Target, a redoxin domain-containing protein from an Armatimonadota bacterium: MLAFVNTEVPKAASLVAKIDALVKQYPKLRAFVVFQSGDDQKEAIQRLATKGKLQVPLVIPKELQKTVDLFKLNPKARNTFLVYTGKKVHFNAVDVTPQNFSKVAAAARAVANTD
Starting design, an antibody Fv with heavy (H:) and light (L:) chains: VH: QVQLVQSGAEVKKPGSSVKVSCKASGGTFNLQAVSWVRQAPGQGLEWMGWIIPFFGTANYAQKFQGRVIITADESSNTAYMELNSLKSEDTAVYYCAKGFSRNTDKFEIFYNNNLDIWGQGTMVTVSS VL: DIVLTQTPLSLPVSLGDQASISCRSSQSLLYSNGYTYLHWYLQKPGQSPKLLIYKVSNRASGVPDRFSGSGSGTDFTLKISRVEAEDLGVYFCSQDYYAYRITFGAGTKLELK

Co-folded model of the target and the binder:
Amino acid sequence: MLAFVNTEVPKAASLVAKIDALVKQYPKLRAFVVFQSGDDQKEAIQRLATKGKLQVPLVIPKELQKTVDLFKLNPKARNTFLVYTGKKVHFNAVDVTPQNFSKVAAAARAVANTD
Amino acid sequence: QVQLVQSGAEVKKPGSSVKVSCKASGGTFNLQAVSWVRQAPGQGLEWMGWIIPFFGTANYAQKFQGRVIITADESSNTAYMELNSLKSEDTAVYYCAKGFSRNTDKFEIFYNNNLDIWGQGTMVTVSS
Amino acid sequence: DIVLTQTPLSLPVSLGDQASISCRSSQSLLYSNGYTYLHWYLQKPGQSPKLLIYKVSNRASGVPDRFSGSGSGTDFTLKISRVEAEDLGVYFCSQDYYAYRITFGAGTKLELK
Repeated sequence: MLAFVNTEVPKAASLVAKIDALVKQYPKLRAFVVFQSGDDQKEAIQRLATKGKLQVPLVIPKELQKTVDLFKLNPKARNTFLVYTGKKVHFNAVDVTPQNFSKVAAAARAVANTD
Repeated sequence: QVQLVQSGAEVKKPGSSVKVSCKASGGTFNLQAVSWVRQAPGQGLEWMGWIIPFFGTANYAQKFQGRVIITADESSNTAYMELNSLKSEDTAVYYCAKGFSRNTDKFEIFYNNNLDIWGQGTMVTVSS
Repeated sequence: DIVLTQTPLSLPVSLGDQASISCRSSQSLLYSNGYTYLHWYLQKPGQSPKLLIYKVSNRASGVPDRFSGSGSGTDFTLKISRVEAEDLGVYFCSQDYYAYRITFGAGTKLELK
């Protein structure tokens, strides 16, 4: 699962905590949180990780715009969730909130339980 | 230090296959593109394709489409390039290469196309 | 595919000379983010290629300031202000304008007269 975050880093804290809880619950789930930011947000992301005791890998794109284009991300979306099996996207969602996270969690659980 | 260590030199007969390994250490692997580049004796560099190990699917240069298979094993931090139906013109040094990434504070660098880190090269000789 | 044309293919020099290598792209390498995706590599005899310059003019870590890159759009130049023995080898330009594809120029051999 890839979770692309396009909001200010502190505003993503609740959503990232839910992603981290999901990763801790399902060890076979491979997940990354990709911040749509440059190296200038590294300290803010480090503080988020330390404060939340996060285990989910936090990722900064080396080539932000090329990453956005490669994954065809909507630049106006606050976040984008892509759940993969192999080479194909099985589920995608944008503008996910802590309140509607359950459908992302269900998709990730289904992939984590697939051999 | 970030390193790429490749498997040893191989001598092959025409029509056979070769599989070269590339083990990464000291940096991020899962979200970094690993490229394969070859160089025939006295010739230039030729990009063959790349893989992001997390996705497990590769992109190939058109010239190699159908003859090359690029794979990755995340558990061993190893990428592989297999070239089939070998011909004498496939005699070359085969390199793996990737971008530099620092993973010092639980950060991974996503997708880096600067080929900063190169393996030592693997000589593949195709002769009858 | 984006074709990179290097000139000259061979550049004989004396130590201490200034050297200049040209790379021309079949299309603009200026991306929508304002960066230009043209890079330079040096391959010394018996060694793997090494990144010298990325995104036209940025020196990679440990690269001496006698190396400089310039250009825009389709036309690019690598300059060496004073050639040293360790600079001898083959210079390649490279592009990654599209995320899923890399191409190289044919190379320029920097060699002693």

Binder residues carry the prefix H: or L: and were numbered sequentially along each chain; target residues carry no prefix. Every structure and every statement about binding in this section came from computation, not from experiment.

The site combined a greasy centre with a charged rim. Leu2, Phe32, Leu58, Val59, Ile60, Pro61, Leu70, Phe71 and Tyr84 offered hydrophobic surface, while Arg30, Lys42, Lys62, Glu63, Lys66, Asp69 and Lys87 supplied charge. In the starting model the heavy chain covered most of the centre: H:Leu31 (CDR-H1) lay on Phe32 and Val59, H:Phe54 and H:Phe55 (CDR-H2) on the surface around Leu2, and H:Phe107 (CDR-H3) on Ile45, Gln46 and Leu58. The light chain held the rim, with L:Tyr31 and L:Tyr37 (CDR-L1) near Lys66. Salt bridges joined H:Glu74 to Arg30, L:Lys55 to Glu63 and L:Asp96 to Lys66. This design was the first baseline.

Carrying H:Glu108Ile/H:Tyr111Ser/H:Asn112Gln/L:Leu30Val, the binder was predicted to be improved in binding relative to the baseline. H:Glu108, in CDR-H3, had only grazed Leu58, Val59 and Ile60; H:Ile108 lay against Val59, and its backbone hydrogen-bonded with those of Leu58 and Ile60. H:Ser111 gained contact with Lys62, whereas H:Gln112 lost the one its predecessor had made there. L:Val30, in CDR-L1, touched nothing steadily, as before. A hydrophobic side chain probably suited Val59 better than a charged one. All four mutations entered the baseline.

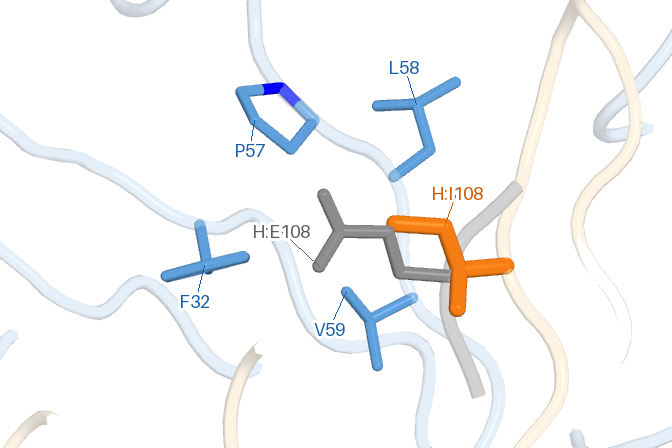
H:Glu108Ile beside Phe32, Pro57, Leu58 and Val59, with the old side chain in gray, the new one in orange and the target in blue. Only one of the repeated predictions is pictured each time, with dashes for its possible hydrogen bonds; a bond that most other predictions lack is treated as absent in the text.

Affinity after H:Phe55Glu/L:Tyr37Gln was predicted to stand far below that of the baseline. H:Phe55 had rested on Leu2, Phe71 and Tyr84, and L:Tyr37 had hydrogen-bonded to Glu63 while covering Glu63 and Lys66. The mutant gave no trustworthy bound model, so its new contacts could not be read. A likely contributor was the placing of a charged group on the hydrophobic patch at H:55, though the two changes were not separated. The baseline stood.

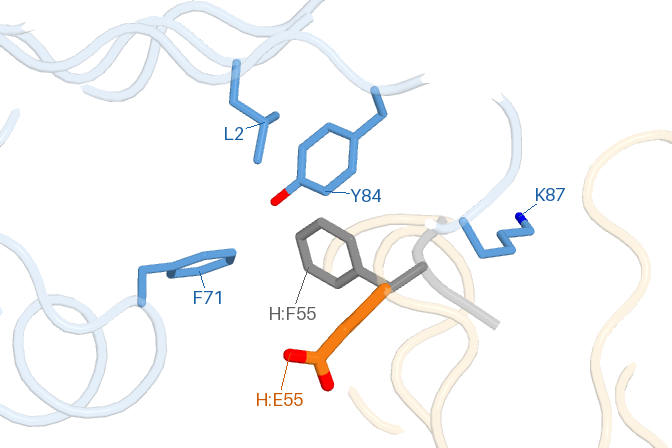
H:Phe55Glu laid onto the earlier design's pose, near Leu2, Phe71, Tyr84 and Lys87.

Against the target, the H:Ile109Leu/L:Tyr97Ile mutant was predicted to perform worse than the baseline. In CDR-H3, H:Ile109 had contacted Ile60 and Lys62; H:Leu109 kept only a marginal touch on Ile60. In CDR-L3, L:Ile97 gained a hydrogen bond from its backbone to Lys66, where L:Tyr97 had made slight contact. The differently branched leucine may have fitted less well, a loss the new bond did not offset. Neither mutation was kept.

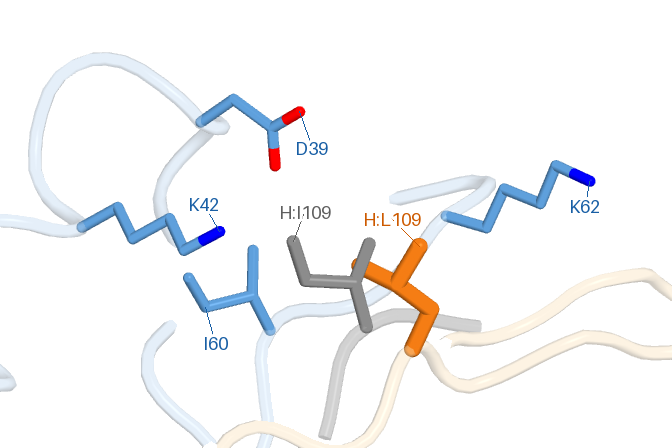
H:Ile109Leu beside Asp39, Lys42, Ile60 and Lys62.

Here H:Asn30Ser/L:Tyr37Glu was predicted to lower binding by a wide margin. H:Asn30, in CDR-H1, had only brushed Phe32, so little was at stake there. L:Tyr37 had held Glu63 and Lys66. No dependable pose was obtained for the mutant, but a glutamate at L:37 would put a negative charge near Glu63, which is a plausible source of repulsion. The baseline was unchanged.

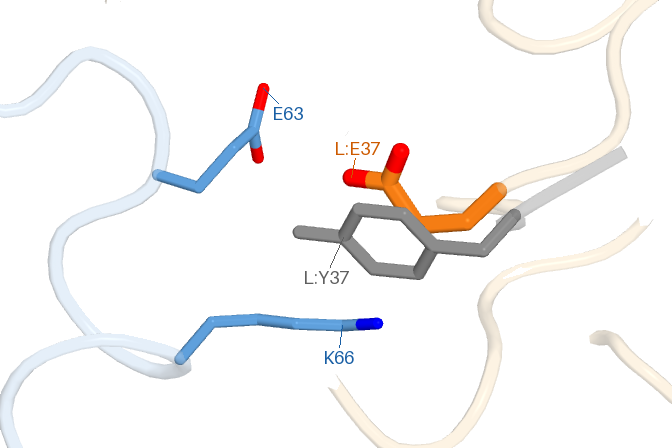
L:Tyr37Glu laid onto the earlier design's pose, near Glu63 and Lys66.

Carrying H:Gly56Glu/H:Ile108Glu, the binder was predicted to be impaired in binding relative to the baseline. H:Glu56, in CDR-H2, made only light contact with Gly86 and Lys87, little more than the glycine had. H:Glu108 still lay on Val59 and kept the backbone pairing with Ile60, while the pairing with Leu58 passed to H:Lys106. Since contacts were largely preserved, the cost may have come from burying charge against Val59. Both mutations were dropped.

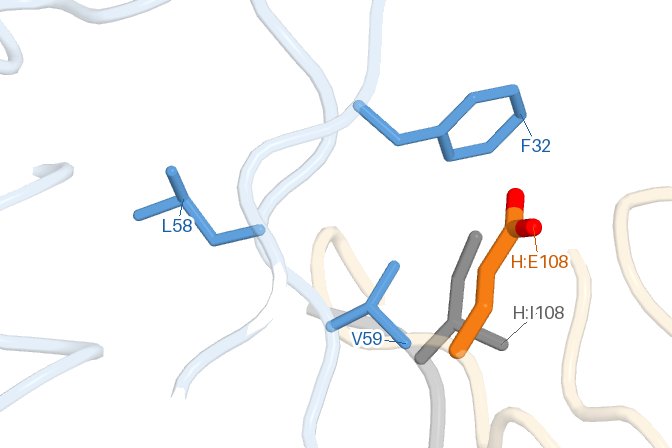
H:Ile108Glu beside Phe32, Leu58 and Val59.

Affinity after H:Leu31Trp/L:Ser32Gly was predicted to stand far below that of the baseline. H:Leu31 had sat on Leu2 and Phe32, and L:Ser32, in CDR-L1, had lightly met Gln65 and Asp69. The mutant's placement was too uncertain to interpret. Tryptophan is much larger than leucine and may not have fitted, but the glycine could also have contributed. The baseline was retained.

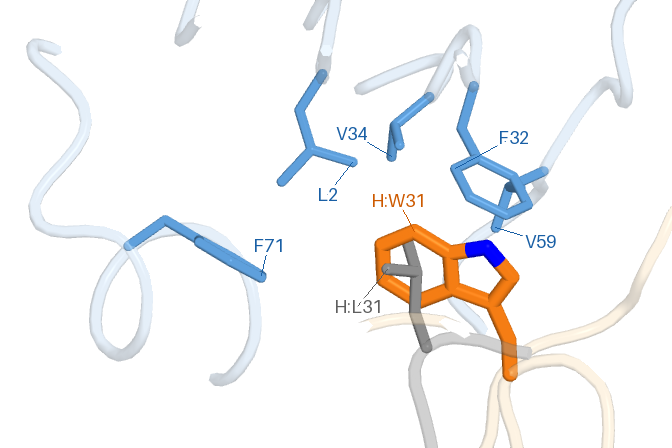
H:Leu31Trp beside Leu2, Phe32, Val34, Val59 and Phe71.

Against the target, the H:Phe110Ala/L:Asn33Tyr mutant was predicted to perform far worse than the baseline. H:Phe110, in CDR-H3, had covered Val59 and Pro61 and paired through its backbone with Ile60 and Lys62; L:Asn33, in CDR-L1, had rested on Gln65. Again no reliable pose emerged. Alanine removes the aromatic ring, and with it probably much of the hydrophobic contact. Neither change was carried forward.

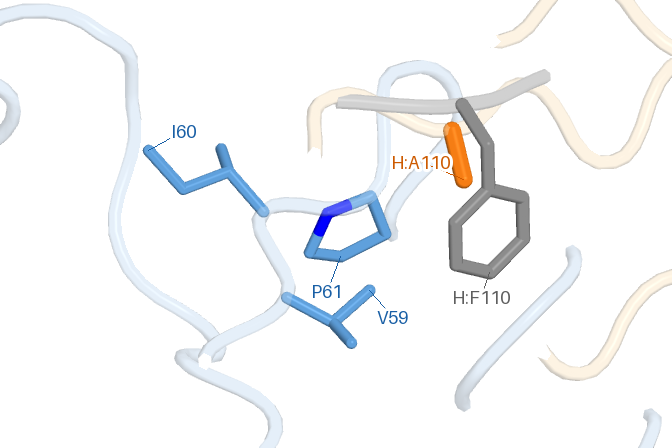
H:Phe110Ala beside Val59, Ile60 and Pro61.

Here L:Ala99Pro/L:Tyr100Thr was predicted to raise binding. Both residues sit in CDR-L3. L:Ala99 had only skimmed Lys66, whereas L:Pro99 settled on Leu70; L:Tyr100 had no steady contact, and L:Thr100 reached Leu70 weakly. The larger nonpolar surface of proline plausibly suited Leu70. Both mutations joined the baseline.

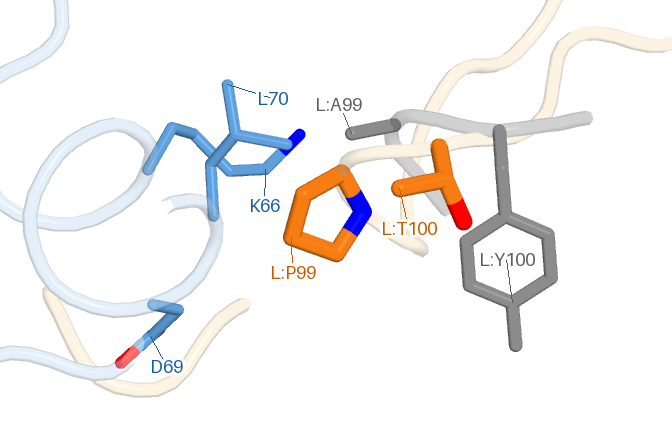
L:Ala99Pro and L:Tyr100Thr beside Lys66, Asp69 and Leu70.

Carrying H:Phe55Leu/H:Phe107Tyr, the binder was predicted to be improved in binding relative to the baseline. H:Leu55 touched Phe71 as well as Tyr84, the only partner of H:Phe55 in that model. H:Tyr107 kept Lys42, Gln46 and Ile60 but gave up Ile45 and Leu58. Nearby, H:Phe110 gained Thr67, Leu70 and Phe71, while H:Leu31 lost Leu2, H:Lys106 lost Ala49 and H:Ile109 lost Ile60. Tyrosine's hydroxyl may be more at ease than a plain ring beside polar Lys42 and Gln46. Both mutations were adopted.

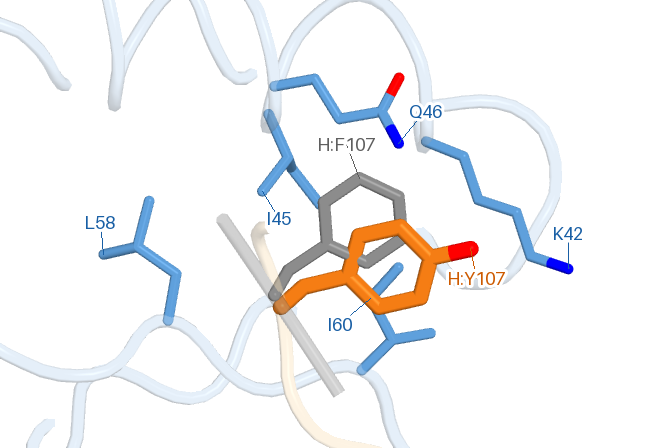
H:Phe107Tyr beside Lys42, Ile45, Gln46, Leu58 and Ile60.

Affinity after H:Leu31Phe/H:Leu55Met was predicted to stand below that of the baseline. H:Phe31 added Leu2 and Val34 to Phe32 and Val59, and H:Met55 added Leu2 to Phe71 and Tyr84. Elsewhere, the backbone hydrogen bond from H:Gly56 to Lys87 and the contact of H:Phe110 with Phe71 disappeared. The contacts, more numerous at both mutated positions, do not clearly explain the decline. The baseline stayed in place.

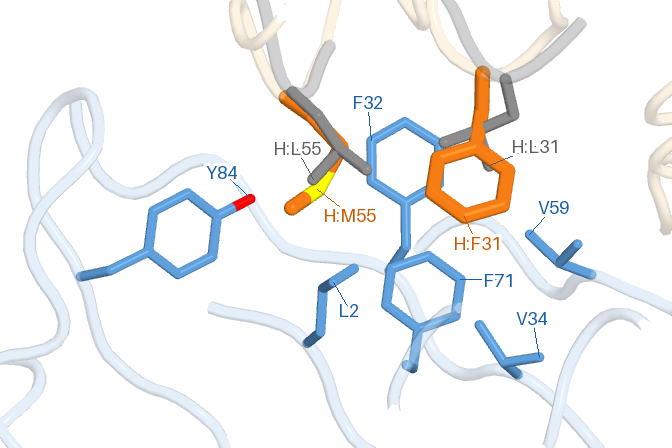
H:Leu31Phe and H:Leu55Met beside Leu2, Phe32, Val34, Val59, Phe71 and Tyr84.

Against the target, the H:Phe29Tyr/H:Leu31Ile/H:Leu55Phe/L:Tyr31Asp mutant was predicted to perform far worse than the baseline. H:29 (CDR-H1) touched nothing steadily in either form. H:Ile31 gained Val34 and Phe71, but H:Phe55 left Phe71 and Tyr84 for Val89. L:Tyr31 had covered Gln65 and Lys66 and hydrogen-bonded to Asp69; L:Asp31 scarcely reached Gln65. H:Phe110 also lost Thr67 and Leu70. An aspartate facing Asp69 was probably unfavourable, but four changes came together. None was kept.

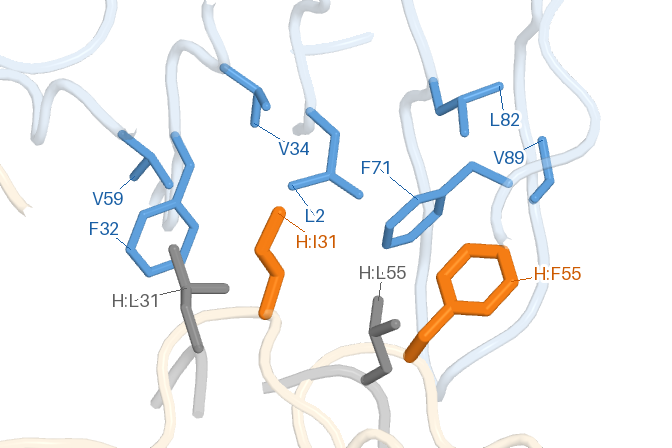
H:Leu55Phe and H:Leu31Ile beside Leu2, Phe32, Val34, Val59, Phe71, Leu82 and Val89.

Here H:Leu31Gln/H:Phe110Leu/L:Ser32Thr/L:Tyr98Glu was predicted to lower binding substantially. H:Gln31 retained only a faint touch on Phe32. H:Leu110 preserved the backbone pairing with Ile60 and Lys62 but lost Thr67, Leu70 and Phe71. L:Thr32 behaved like the serine, and L:Glu98 (CDR-L3) lost a slight contact with Lys66. The side chain of H:Gln112 also lost its hydrogen bond to the backbone of Thr67. Lost hydrophobic cover at H:31 and H:110 is the likeliest reason. The baseline remained.

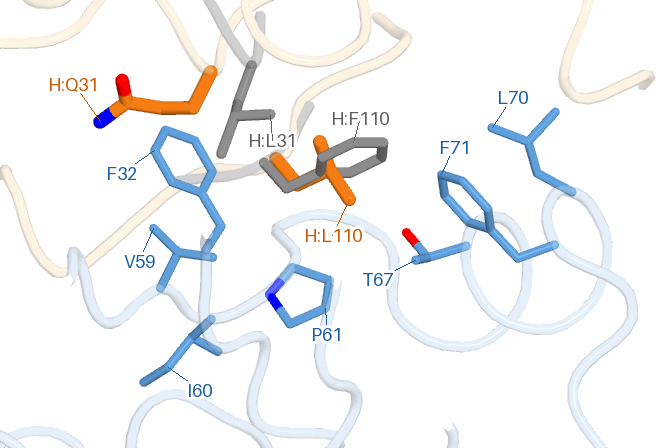
H:Phe110Leu and H:Leu31Gln beside Phe32, Val59, Ile60, Pro61, Thr67, Leu70 and Phe71.

Carrying H:Ile109Leu/H:Phe110Asp/L:Ser32Trp/L:Tyr37Phe, the binder was predicted to be severely impaired in binding relative to the baseline. H:Asp110 formed a salt bridge with Lys62 but abandoned Thr67, Leu70 and Phe71, and the backbone pairing with Ile60 and Lys62 moved to H:Leu109. L:Trp32 gained Gln65 and Asp69, including a hydrogen bond to the latter. L:Phe37 kept its packing but lost the hydrogen bond to Glu63. The new salt bridge presumably could not replace the lost hydrophobic contact. All four mutations were set aside.

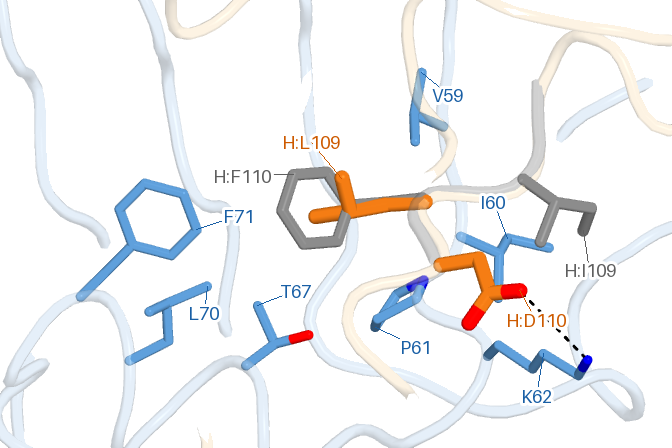
H:Phe110Asp and H:Ile109Leu beside Val59, Ile60, Pro61, Lys62, Thr67, Leu70 and Phe71.

Affinity after H:Leu31Ile/H:Leu55Phe/H:Gln112Gly/L:Tyr37Glu was predicted to stand far below that of the baseline. H:Gln112, in CDR-H3, had lain on Lys66 and Leu70 and hydrogen-bonded to Thr67, and the other three residues had held their usual partners. The mutant's pose could not be trusted. Glycine has no side chain with which to replace those glutamine contacts, but its share of the loss cannot be isolated. The baseline persisted.

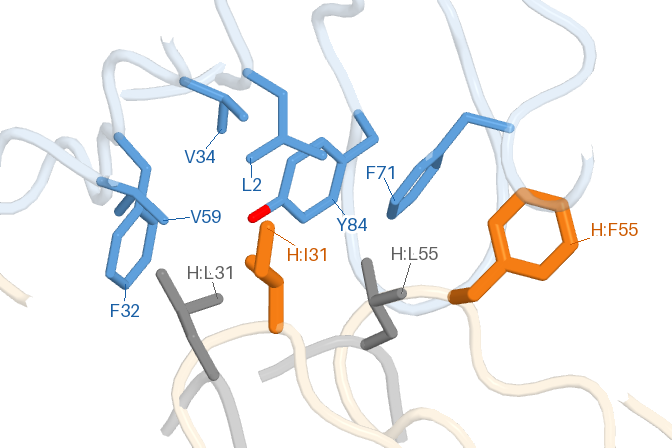
H:Leu55Phe and H:Leu31Ile beside Leu2, Phe32, Val34, Val59, Phe71 and Tyr84.

Against the target, the H:Phe54Gln/H:Tyr107Thr mutant was predicted to perform worse than the baseline. H:Phe54 had covered Leu2, Arg30 and Phe32; H:Gln54 held only Phe32. H:Thr107 kept Ile60 but lost Lys42 and Gln46. H:Leu55 gained Leu2, yet the hydrogen bonds from H:Gln112 to Thr67 and from H:Gly56 to Lys87 vanished. Both replacements are smaller and lack an aromatic ring, which probably cost contact area. Neither was accepted.

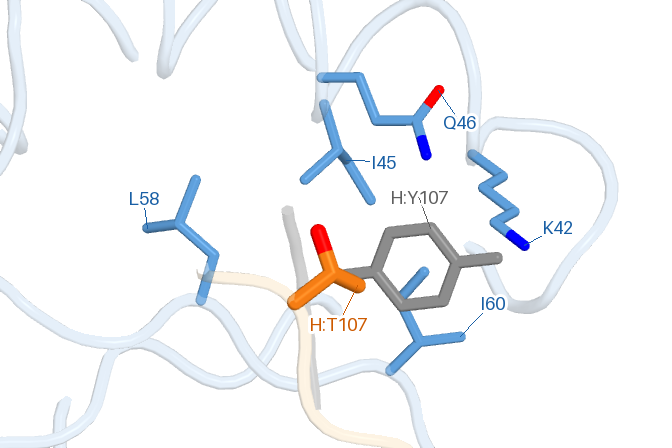
H:Tyr107Thr beside Lys42, Ile45, Gln46, Leu58 and Ile60.

The best design was therefore the baseline reached with H:Phe55Leu/H:Phe107Tyr, which also carried H:Glu108Ile, H:Tyr111Ser, H:Asn112Gln, L:Leu30Val, L:Ala99Pro and L:Tyr100Thr. It was predicted to bind far better than the starting design, with a confidently modelled interface.

Best design: VH: QVQLVQSGAEVKKPGSSVKVSCKASGGTFNLQAVSWVRQAPGQGLEWMGWIIPFLGTANYAQKFQGRVIITADESSNTAYMELNSLKSEDTAVYYCAKGFSRNTDKYIIFSQNNLDIWGQGTMVTVSS VL: DIVLTQTPLSLPVSLGDQASISCRSSQSLVYSNGYTYLHWYLQKPGQSPKLLIYKVSNRASGVPDRFSGSGSGTDFTLKISRVEAEDLGVYFCSQDYYPTRITFGAGTKLELK

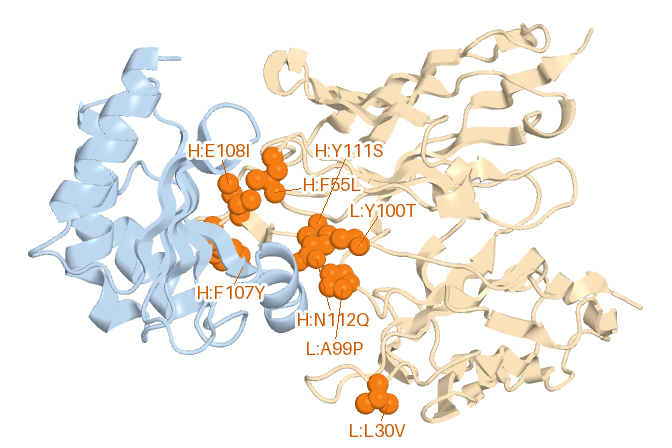
The whole complex, with the target in pale blue, the binder in pale orange and the side chains that differ from the start as orange spheres.

The predictions favoured a binder that covers the hydrophobic centre with well-fitted nonpolar and aromatic side chains and meets the rim with polar or charged ones. Every mutant combined at least two mutations, so these preferences belong to combinations and remain provisional at single positions.

On the heavy chain, leucine was favoured at H:31, over Phe32 and Val59; tryptophan, phenylalanine, isoleucine and glutamine all appeared in weaker mutants. Leucine was also favoured at H:55, near Phe71 and Tyr84, over phenylalanine, methionine and glutamate. H:54 seemed to need its phenylalanine. In CDR-H3, the predictions favoured tyrosine at H:107, isoleucine at H:108 and H:109, and phenylalanine at H:110, where alanine, leucine and aspartate all accompanied large losses. Glutamine at H:112 could reach Thr67 in the best design.

On the light chain, L:Tyr37 appeared to need both ring and hydroxyl beside Glu63 and Lys66, since glutamine, glutamate and phenylalanine each featured in much weaker mutants. L:Tyr31 was preferred to aspartate near Asp69, and proline suited L:99. The salt bridges of H:Glu74, L:Lys55 and L:Asp96 were never tested by mutation, but keeping them is prudent. What the predictions advise against is charge on the hydrophobic centre, negative charge beside Glu63 or Asp69, and trimming the aromatic residues of CDR-H3. Added contacts alone were no guarantee, as H:Leu31Phe/H:Leu55Met showed.